A nanobody against a DUF1934 family protein from Fundicoccus ignavus

The target, a DUF1934 family protein from Fundicoccus ignavus: MERREISLHVKQWVQHESSDERELFEVKTKGELVELSTFSRITYTDNNDVKIELKWRPQRNGEANILEIKQPAHSMFFDLSQNTLTPYHTPQGVWQLEIVTKQMSWQSLVDGHQLYLAYEIKHEQEMLGKYDFQLIYK

The starting nanobody: EVQLVESGGGLVQAGGSLRLSCAASGSLSGAILVGWYRQAPGKQRVVVASIKRSGKKFYSNSVKGRFTISRDNAKNTVYLQMNSLKPEDTAVYYCWLLSLLFDEYWGQGTQVTVSS

Here is the predicted structure of the unmutated complex.
Amino acid sequence: MERREISLHVKQWVQHESSDERELFEVKTKGELVELSTFSRITYTDNNDVKIELKWRPQRNGEANILEIKQPAHSMFFDLSQNTLTPYHTPQGVWQLEIVTKQMSWQSLVDGHQLYLAYEIKHEQEMLGKYDFQLIYK
Amino acid sequence: EVQLVESGGGLVQAGGSLRLSCAASGSLSGAILVGWYRQAPGKQRVVVASIKRSGKKFYSNSVKGRFTISRDNAKNTVYLQMNSLKPEDTAVYYCWLLSLLFDEYWGQGTQVTVSS
Repeated sequence: MERREISLHVKQWVQHESSDERELFEVKTKGELVELSTFSRITYTDNNDVKIELKWRPQRNGEANILEIKQPAHSMFFDLSQNTLTPYHTPQGVWQLEIVTKQMSWQSLVDGHQLYLAYEIKHEQEMLGKYDFQLIYK
Repeated sequence: EVQLVESGGGLVQAGGSLRLSCAASGSLSGAILVGWYRQAPGKQRVVVASIKRSGKKFYSNSVKGRFTISRDNAKNTVYLQMNSLKPEDTAVYYCWLLSLLFDEYWGQGTQVTVSS
């Protein structure tokens, strides 16, 4: 097990389905990287003191991978081969959020690594929003 | 961060009407769900009405047919039109918002009192 402190830069673009306007959210912080033979995990705290955990299996042959992004209130799973469901508690009951992963890639950089994720979230076939997530860490 | 400020509460006789407003400091276009809760004395806070970004509305059974929720994204405001008010509608009414990042925001509340 290899555990080290990392510097990370998260950019998140969010777009409502009925708008071509995007909002950008950025976090520059330190986090922790844990690397095992069975998975990798990054943990960090965002600007609102929310603890975020990203977990994925080691890359193999560039084939499909599953990414989990965990927050205190919910966890989302990202899978290019199939849509995933995330239960989310609302005042109207539990919504089954459909996570549609459009792109997901890991890339080695000269001095670090990049995770890129593009996805959409739907509820009862209604598009809620489009999301781009970029994490650079070193 | 979004701040929500309610207004329009007050004292009204049974059968009367009130219109609540909730002004948002951030863009309402970034909200996937906006709504109103109420809390009567000694009771838990419960949903009254909500509206999706798409415009789809939801009402609790106790207010269906009497209350109407609407939103005006240009003014960053959500409204609750309350007609045919009953003493059982007496409560503090809170504006609530769920963002596209699934962050929840609450207003400070506005008192509505319906006298018999």

The site was mostly strand surface. The nanobody's CDR3 laid Leu100, Leu101 and Phe102 against a largely hydrophobic patch that included the target's Val14, Phe25, Met76, Tyr88 and Tyr131. CDR1, CDR2 and the framework gathered around the target's Pro91–Gln92 loop and Trp95. Numbering is sequential along each chain, not an antibody scheme. All complexes were modeled, so the contacts and outcomes are predictions, not measurements. Each mutant was made from, and compared with, the best design so far, the incumbent.

The first mutant, Ser29Leu with Ile32Leu in CDR1, scored level with the starting design. Leu32 kept isoleucine's contact with the target's Leu128 and also reached Trp95, while position 29 still only grazed the target's His16. The binder's Lys52 lost its hydrogen bond to the target's His123, possibly offsetting the added packing.

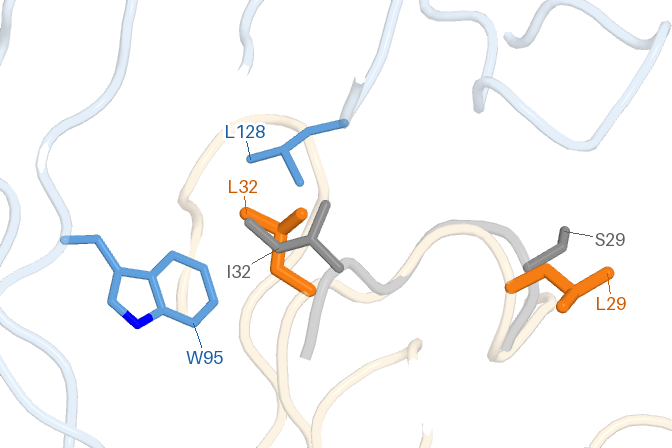
Ile32Leu and Ser29Leu with the target's Trp95 and Leu128, old side chains in gray, new ones in orange and target residues in blue. Dashes in these pictures mark polar contacts in a single prediction; only those that persist from model to model count as bonds in the text.

Ser50Thr in CDR2 with Leu98Met in CDR3 left computed binding about the same. Threonine preserved serine's hydrogen bond to the target's Gln92 and added contact with Pro91. Methionine lay against the target's Tyr88, as leucine had.

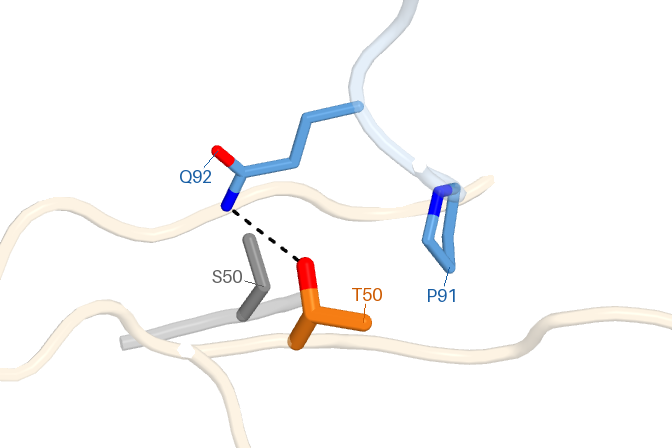
Ser50Thr with the target's Pro91 and Gln92.

Gly30Ser in CDR1 with Ser54Leu in CDR2 also made no clear difference to the prediction. Ser30 brushed the target's His16, and Leu54 rested against its Glu126, which serine had scarcely reached. A leucine probably has little to gain beside a carboxylate.

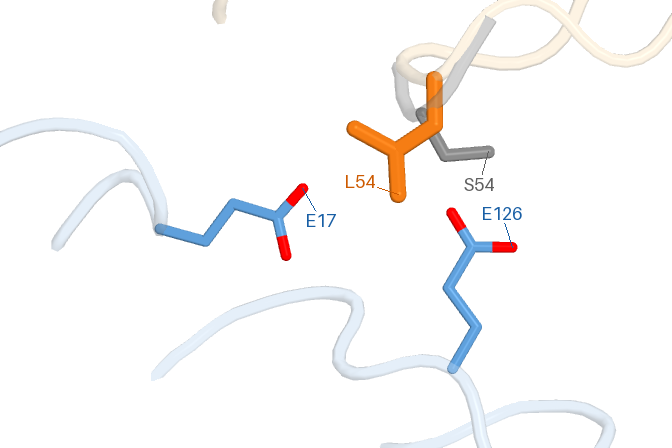
Ser54Leu with the target's Glu17 and Glu126.

Ile32Met with Leu100Ile was predicted to weaken binding. Met32 retained the contact with the target's Leu128. Ile100 kept the target's Val14, His16 and the backbone hydrogen bond to Tyr131, but exchanged packing against Leu128 for Tyr131, so branching nearer the backbone may have fitted less well. The binder's Asp103 also came close to the target's Asp46, a potential repulsion.

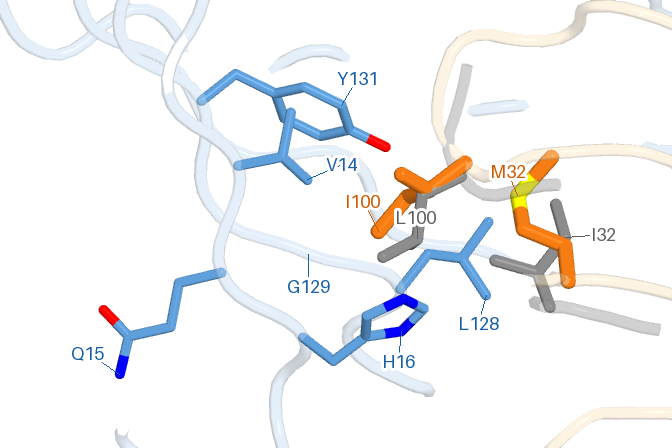
Leu100Ile and Ile32Met with the target's Val14, His16, Leu128 and Tyr131.

With Lys52His and Phe102Ile, computed binding went down. His52 still touched the target's Trp95 but lacked lysine's salt bridge to Glu126 and hydrogen bond to His123. The smaller Ile102 no longer reached the target's Ile121, and its backbone hydrogen bond moved from Tyr88 to His74. Either substitution could have been responsible.

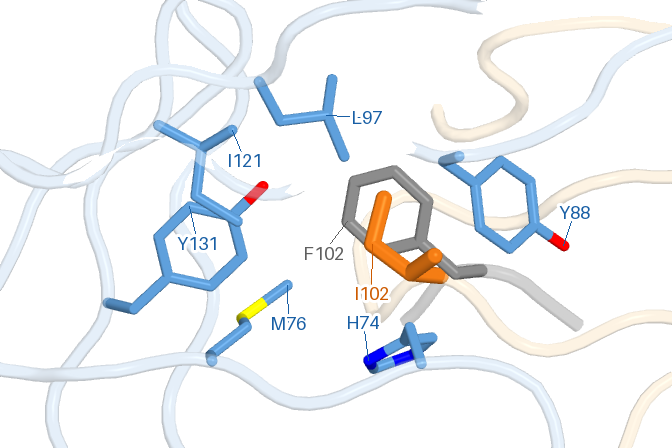
Phe102Ile with the target's His74, Met76, Tyr88, Leu97 and Ile121.

Ile32Leu with Lys57Ile scored on a par with the incumbent. Leu32 again spanned the target's Trp95 and Leu128, while Ile57 in CDR2 just skimmed its Gln92, where lysine had made no steady contact. Leucine and isoleucine seemed interchangeable at 32.

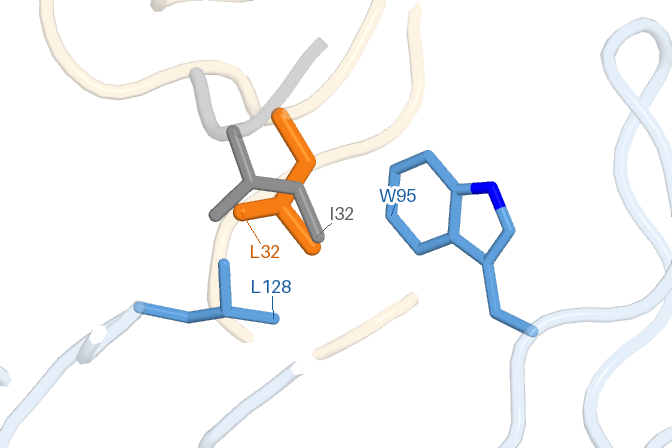
Ile32Leu with the target's Trp95 and Leu128.

Ser50Gln with Trp96Leu scored far below the incumbent. Gln50 still hydrogen-bonded to the target's Gln92. But Leu96, at the base of CDR3, lost the contact tryptophan had made with the target's Pro91, and framework Val47 lost that proline too. Aromatic rings pack well against proline, so removing the indole was a plausible cause, though the longer glutamine may have contributed.

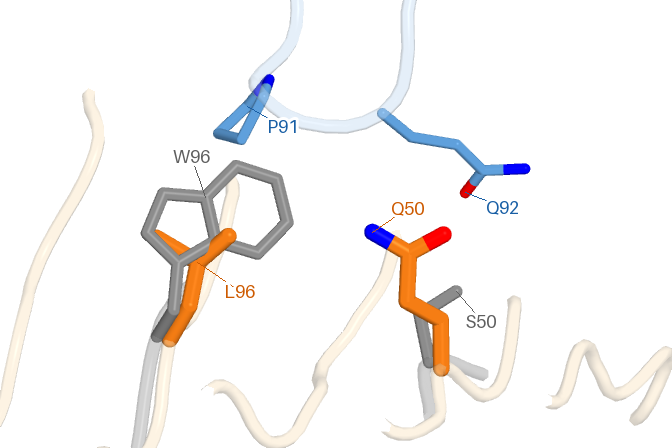
Ser50Gln and Trp96Leu with the target's Pro91 and Gln92.

Leu101Tyr with Glu104Arg was predicted to weaken binding sharply, and the model could not place the nanobody reliably. Leu101 had nestled against the target's Val14, Phe25 and Tyr131, whereas Glu104 had made no steady contact. A bulky, hydroxyl-bearing ring may not have suited that patch, but the charge reversal could not be ruled out.

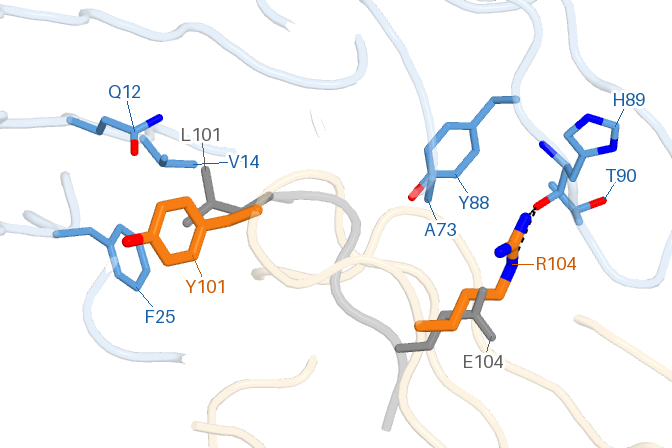
Leu101Tyr and Glu104Arg with the target's Val14, Phe25 and Tyr88.

Phe58His with Asp103Arg raised computed binding, and this mutant became the incumbent. His58 in CDR2 lay against the target's Gln92, as phenylalanine had. Asp103 in CDR3 had made no steady contact, but arginine formed a salt bridge with the target's Asp46 and leaned on Val50. The binder's Arg53 also gained a hydrogen bond to the target's Ser18. Matching charge to Asp46 was the likeliest explanation, although it was not tested alone.

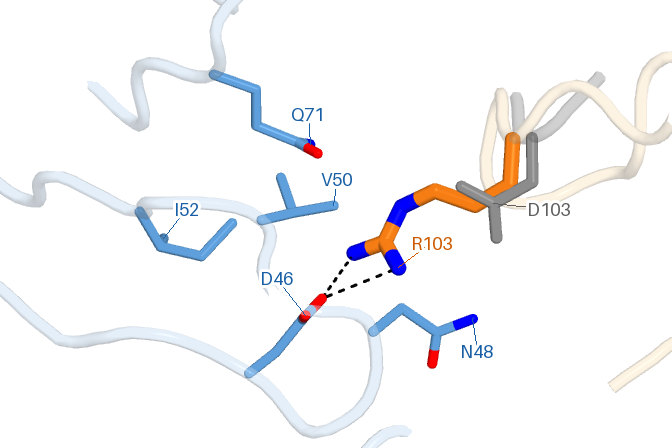
Asp103Arg with the target's Asp46, Asn48, Val50, Ile52 and Gln71.

Computed binding fell steeply with Ile32Glu and Ser50Arg, and no trustworthy binding mode emerged. Ile32 had touched the target's Leu128, a poor neighbor for a carboxylate, and Ser50 had hydrogen-bonded to its Gln92, where arginine may have been too large. Without a dependable model, both explanations remained guesses.

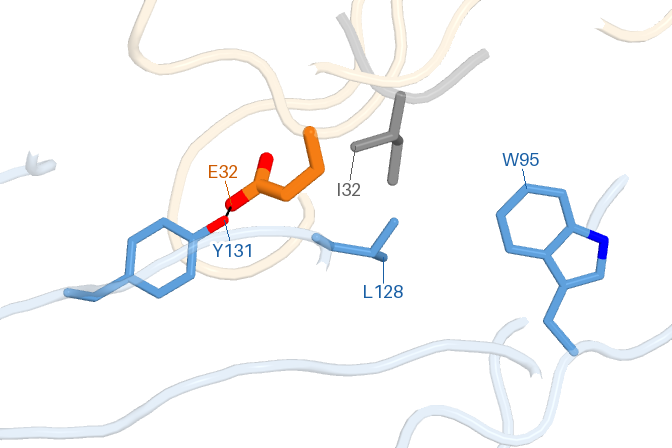
Ile32Glu with the target's Trp95, Leu128 and Tyr131.

Leu100Phe with Phe102Leu scored below the incumbent. Moving the ring along CDR3 shifted the nanobody's pose. Phe100 left the target's His16 and Leu128 for Gln12 and Phe25 and lost its backbone hydrogen bond to Tyr131. Leu102 gave up the target's Tyr88, bonding through its backbone to His74 instead. The binder's Arg53 also let go of the target's His16, and new contacts from the binder's Val2 and Ser27 apparently did not compensate.

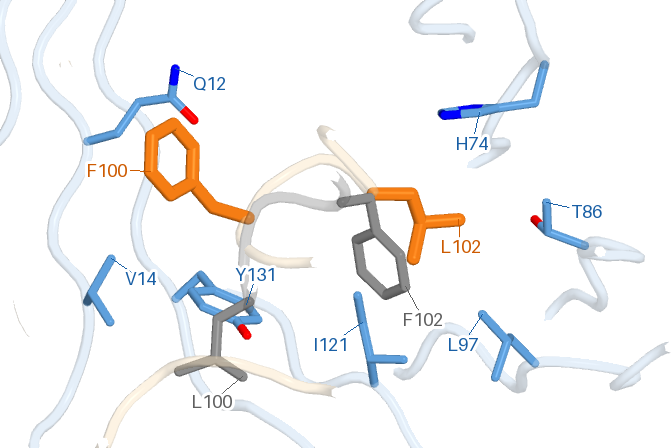
Phe102Leu and Leu100Phe with the target's Gln12, Val14, His74, Leu97, Ile121 and Tyr131.

Leu33Phe with Tyr105Lys lowered computed binding. Phe33 in CDR1 added the target's Thr90 and Pro91 to leucine's contacts with Gln92 and Trp95, while Lys105 came only marginally within reach of the target's Asn48. Framework Tyr37, however, lost the target's Pro91, and the binder's Ile32 traded the target's Leu128 for Trp95. The larger ring may have displaced its neighbors, or Tyr105, which had made no steady target contact, may have supported CDR3.

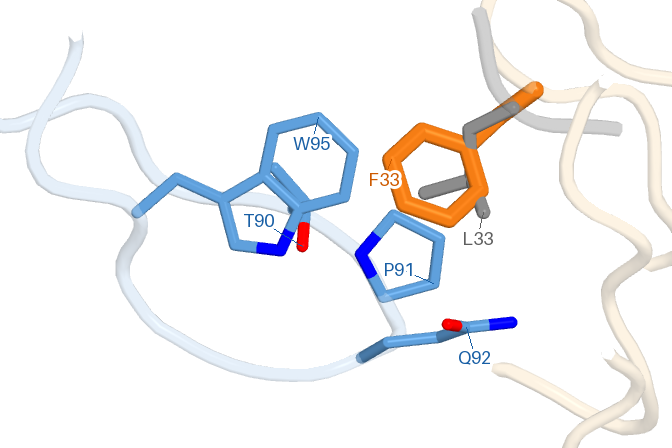
Leu33Phe with the target's Thr90, Pro91, Gln92 and Trp95.

Lys56Ile with Lys57Ala was predicted to strengthen binding, and both substitutions were carried forward. Neither CDR2 lysine had held a steady contact, and their replacements only brushed the target's Gln92, so direct contacts did not explain the gain. Elsewhere, the binder's Lys52 settled against that glutamine, its Arg53 switched a hydrogen bond from the target's Ser18 to the Leu128 backbone, and its Arg103 gained one to the target's Gln71. The effect may have been indirect.

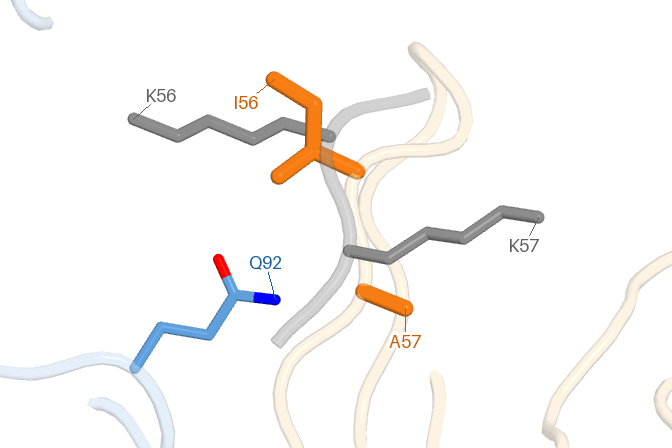
Lys56Ile and Lys57Ala with the target's Gln92.

Leu100Phe with Leu101Phe scored far below the new incumbent. Both rings kept the leucines' partners, and Phe101 additionally reached the target's Gln12 and Trp13. The binder's Arg53 returned from the target's Leu128 backbone to Ser18. These contacts hardly accounted for so large a drop, though two rings may have crowded a surface better matched to leucines.

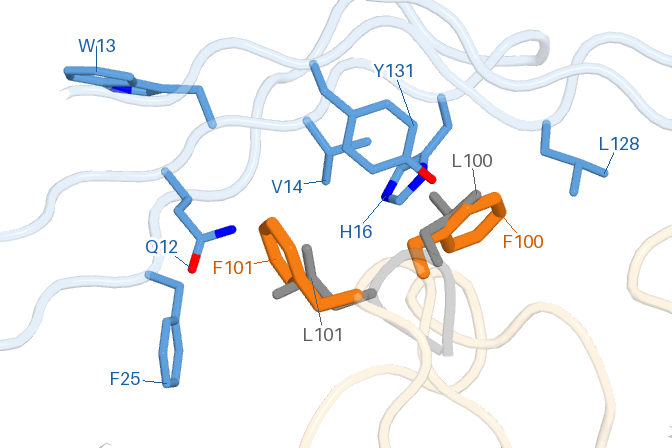
Leu100Phe and Leu101Phe with the target's Gln12, Trp13, Val14, His16, Phe25, Leu128 and Tyr131.

His58Phe with Arg103Asp, which restored both starting residues, was predicted to weaken binding. Phe58 still touched the target's Gln92 but could not make the hydrogen bond histidine had by then acquired. Asp103 lost arginine's interactions with the target's Asp46, Val50 and Gln71 and merely grazed Asn48. This supported the pair's value without separating their contributions.

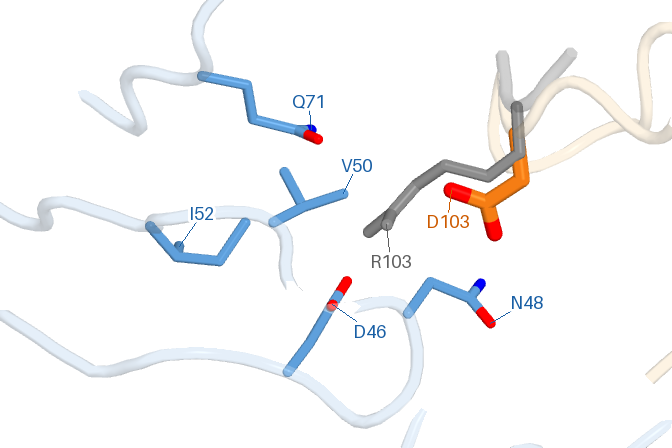
Arg103Asp with the target's Asp46, Asn48, Val50, Ile52 and Gln71.

The best design carried Lys56Ile, Lys57Ala, Phe58His and Asp103Arg, scored above the start and had a confidently modeled interface. Its sequence: EVQLVESGGGLVQAGGSLRLSCAASGSLSGAILVGWYRQAPGKQRVVVASIKRSGIAHYSNSVKGRFTISRDNAKNTVYLQMNSLKPEDTAVYYCWLLSLLFREYWGQGTQVTVSS

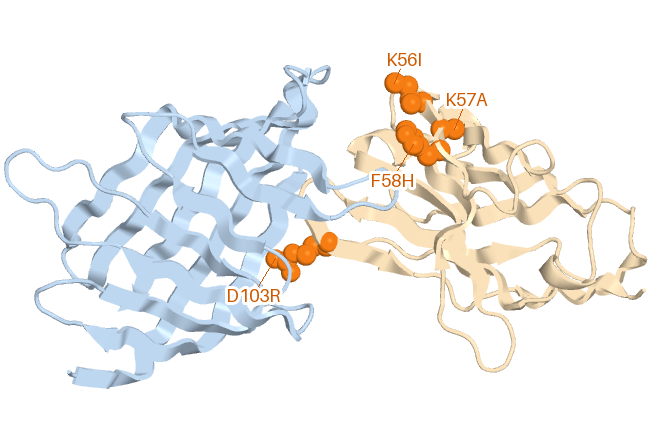
The final complex, with the target in pale blue, the binder in pale orange and side chains that differ from the start as orange spheres.

Because substitutions came in pairs, the preferences at single positions were inferences. The predictions favored a CDR3 with leucines at 100 and 101 against the target's Val14 and its neighbors, phenylalanine at 102 against its Met76, Tyr88, Leu97 and Ile121, and arginine at 103 facing its Asp46. Around the target's Pro91, Gln92 and Trp95, they favored a binder with Trp96, serine or threonine at 50, histidine at 58, Lys52, Leu33, and isoleucine or leucine at 32. Arg53 remained a partner for the target's His16, and the binder's uncharged Ile56 and Ala57 were preferred to two lysines.

The predictions argued against aromatic rings at the binder's 100 or 101, a smaller side chain at 96 or 102, a long one at 50, and an acid at 32 or 103. Extra contacts alone did not reliably raise computed binding, which was highest with the hydrophobic center preserved and charge and hydrogen bonding matched at its edge.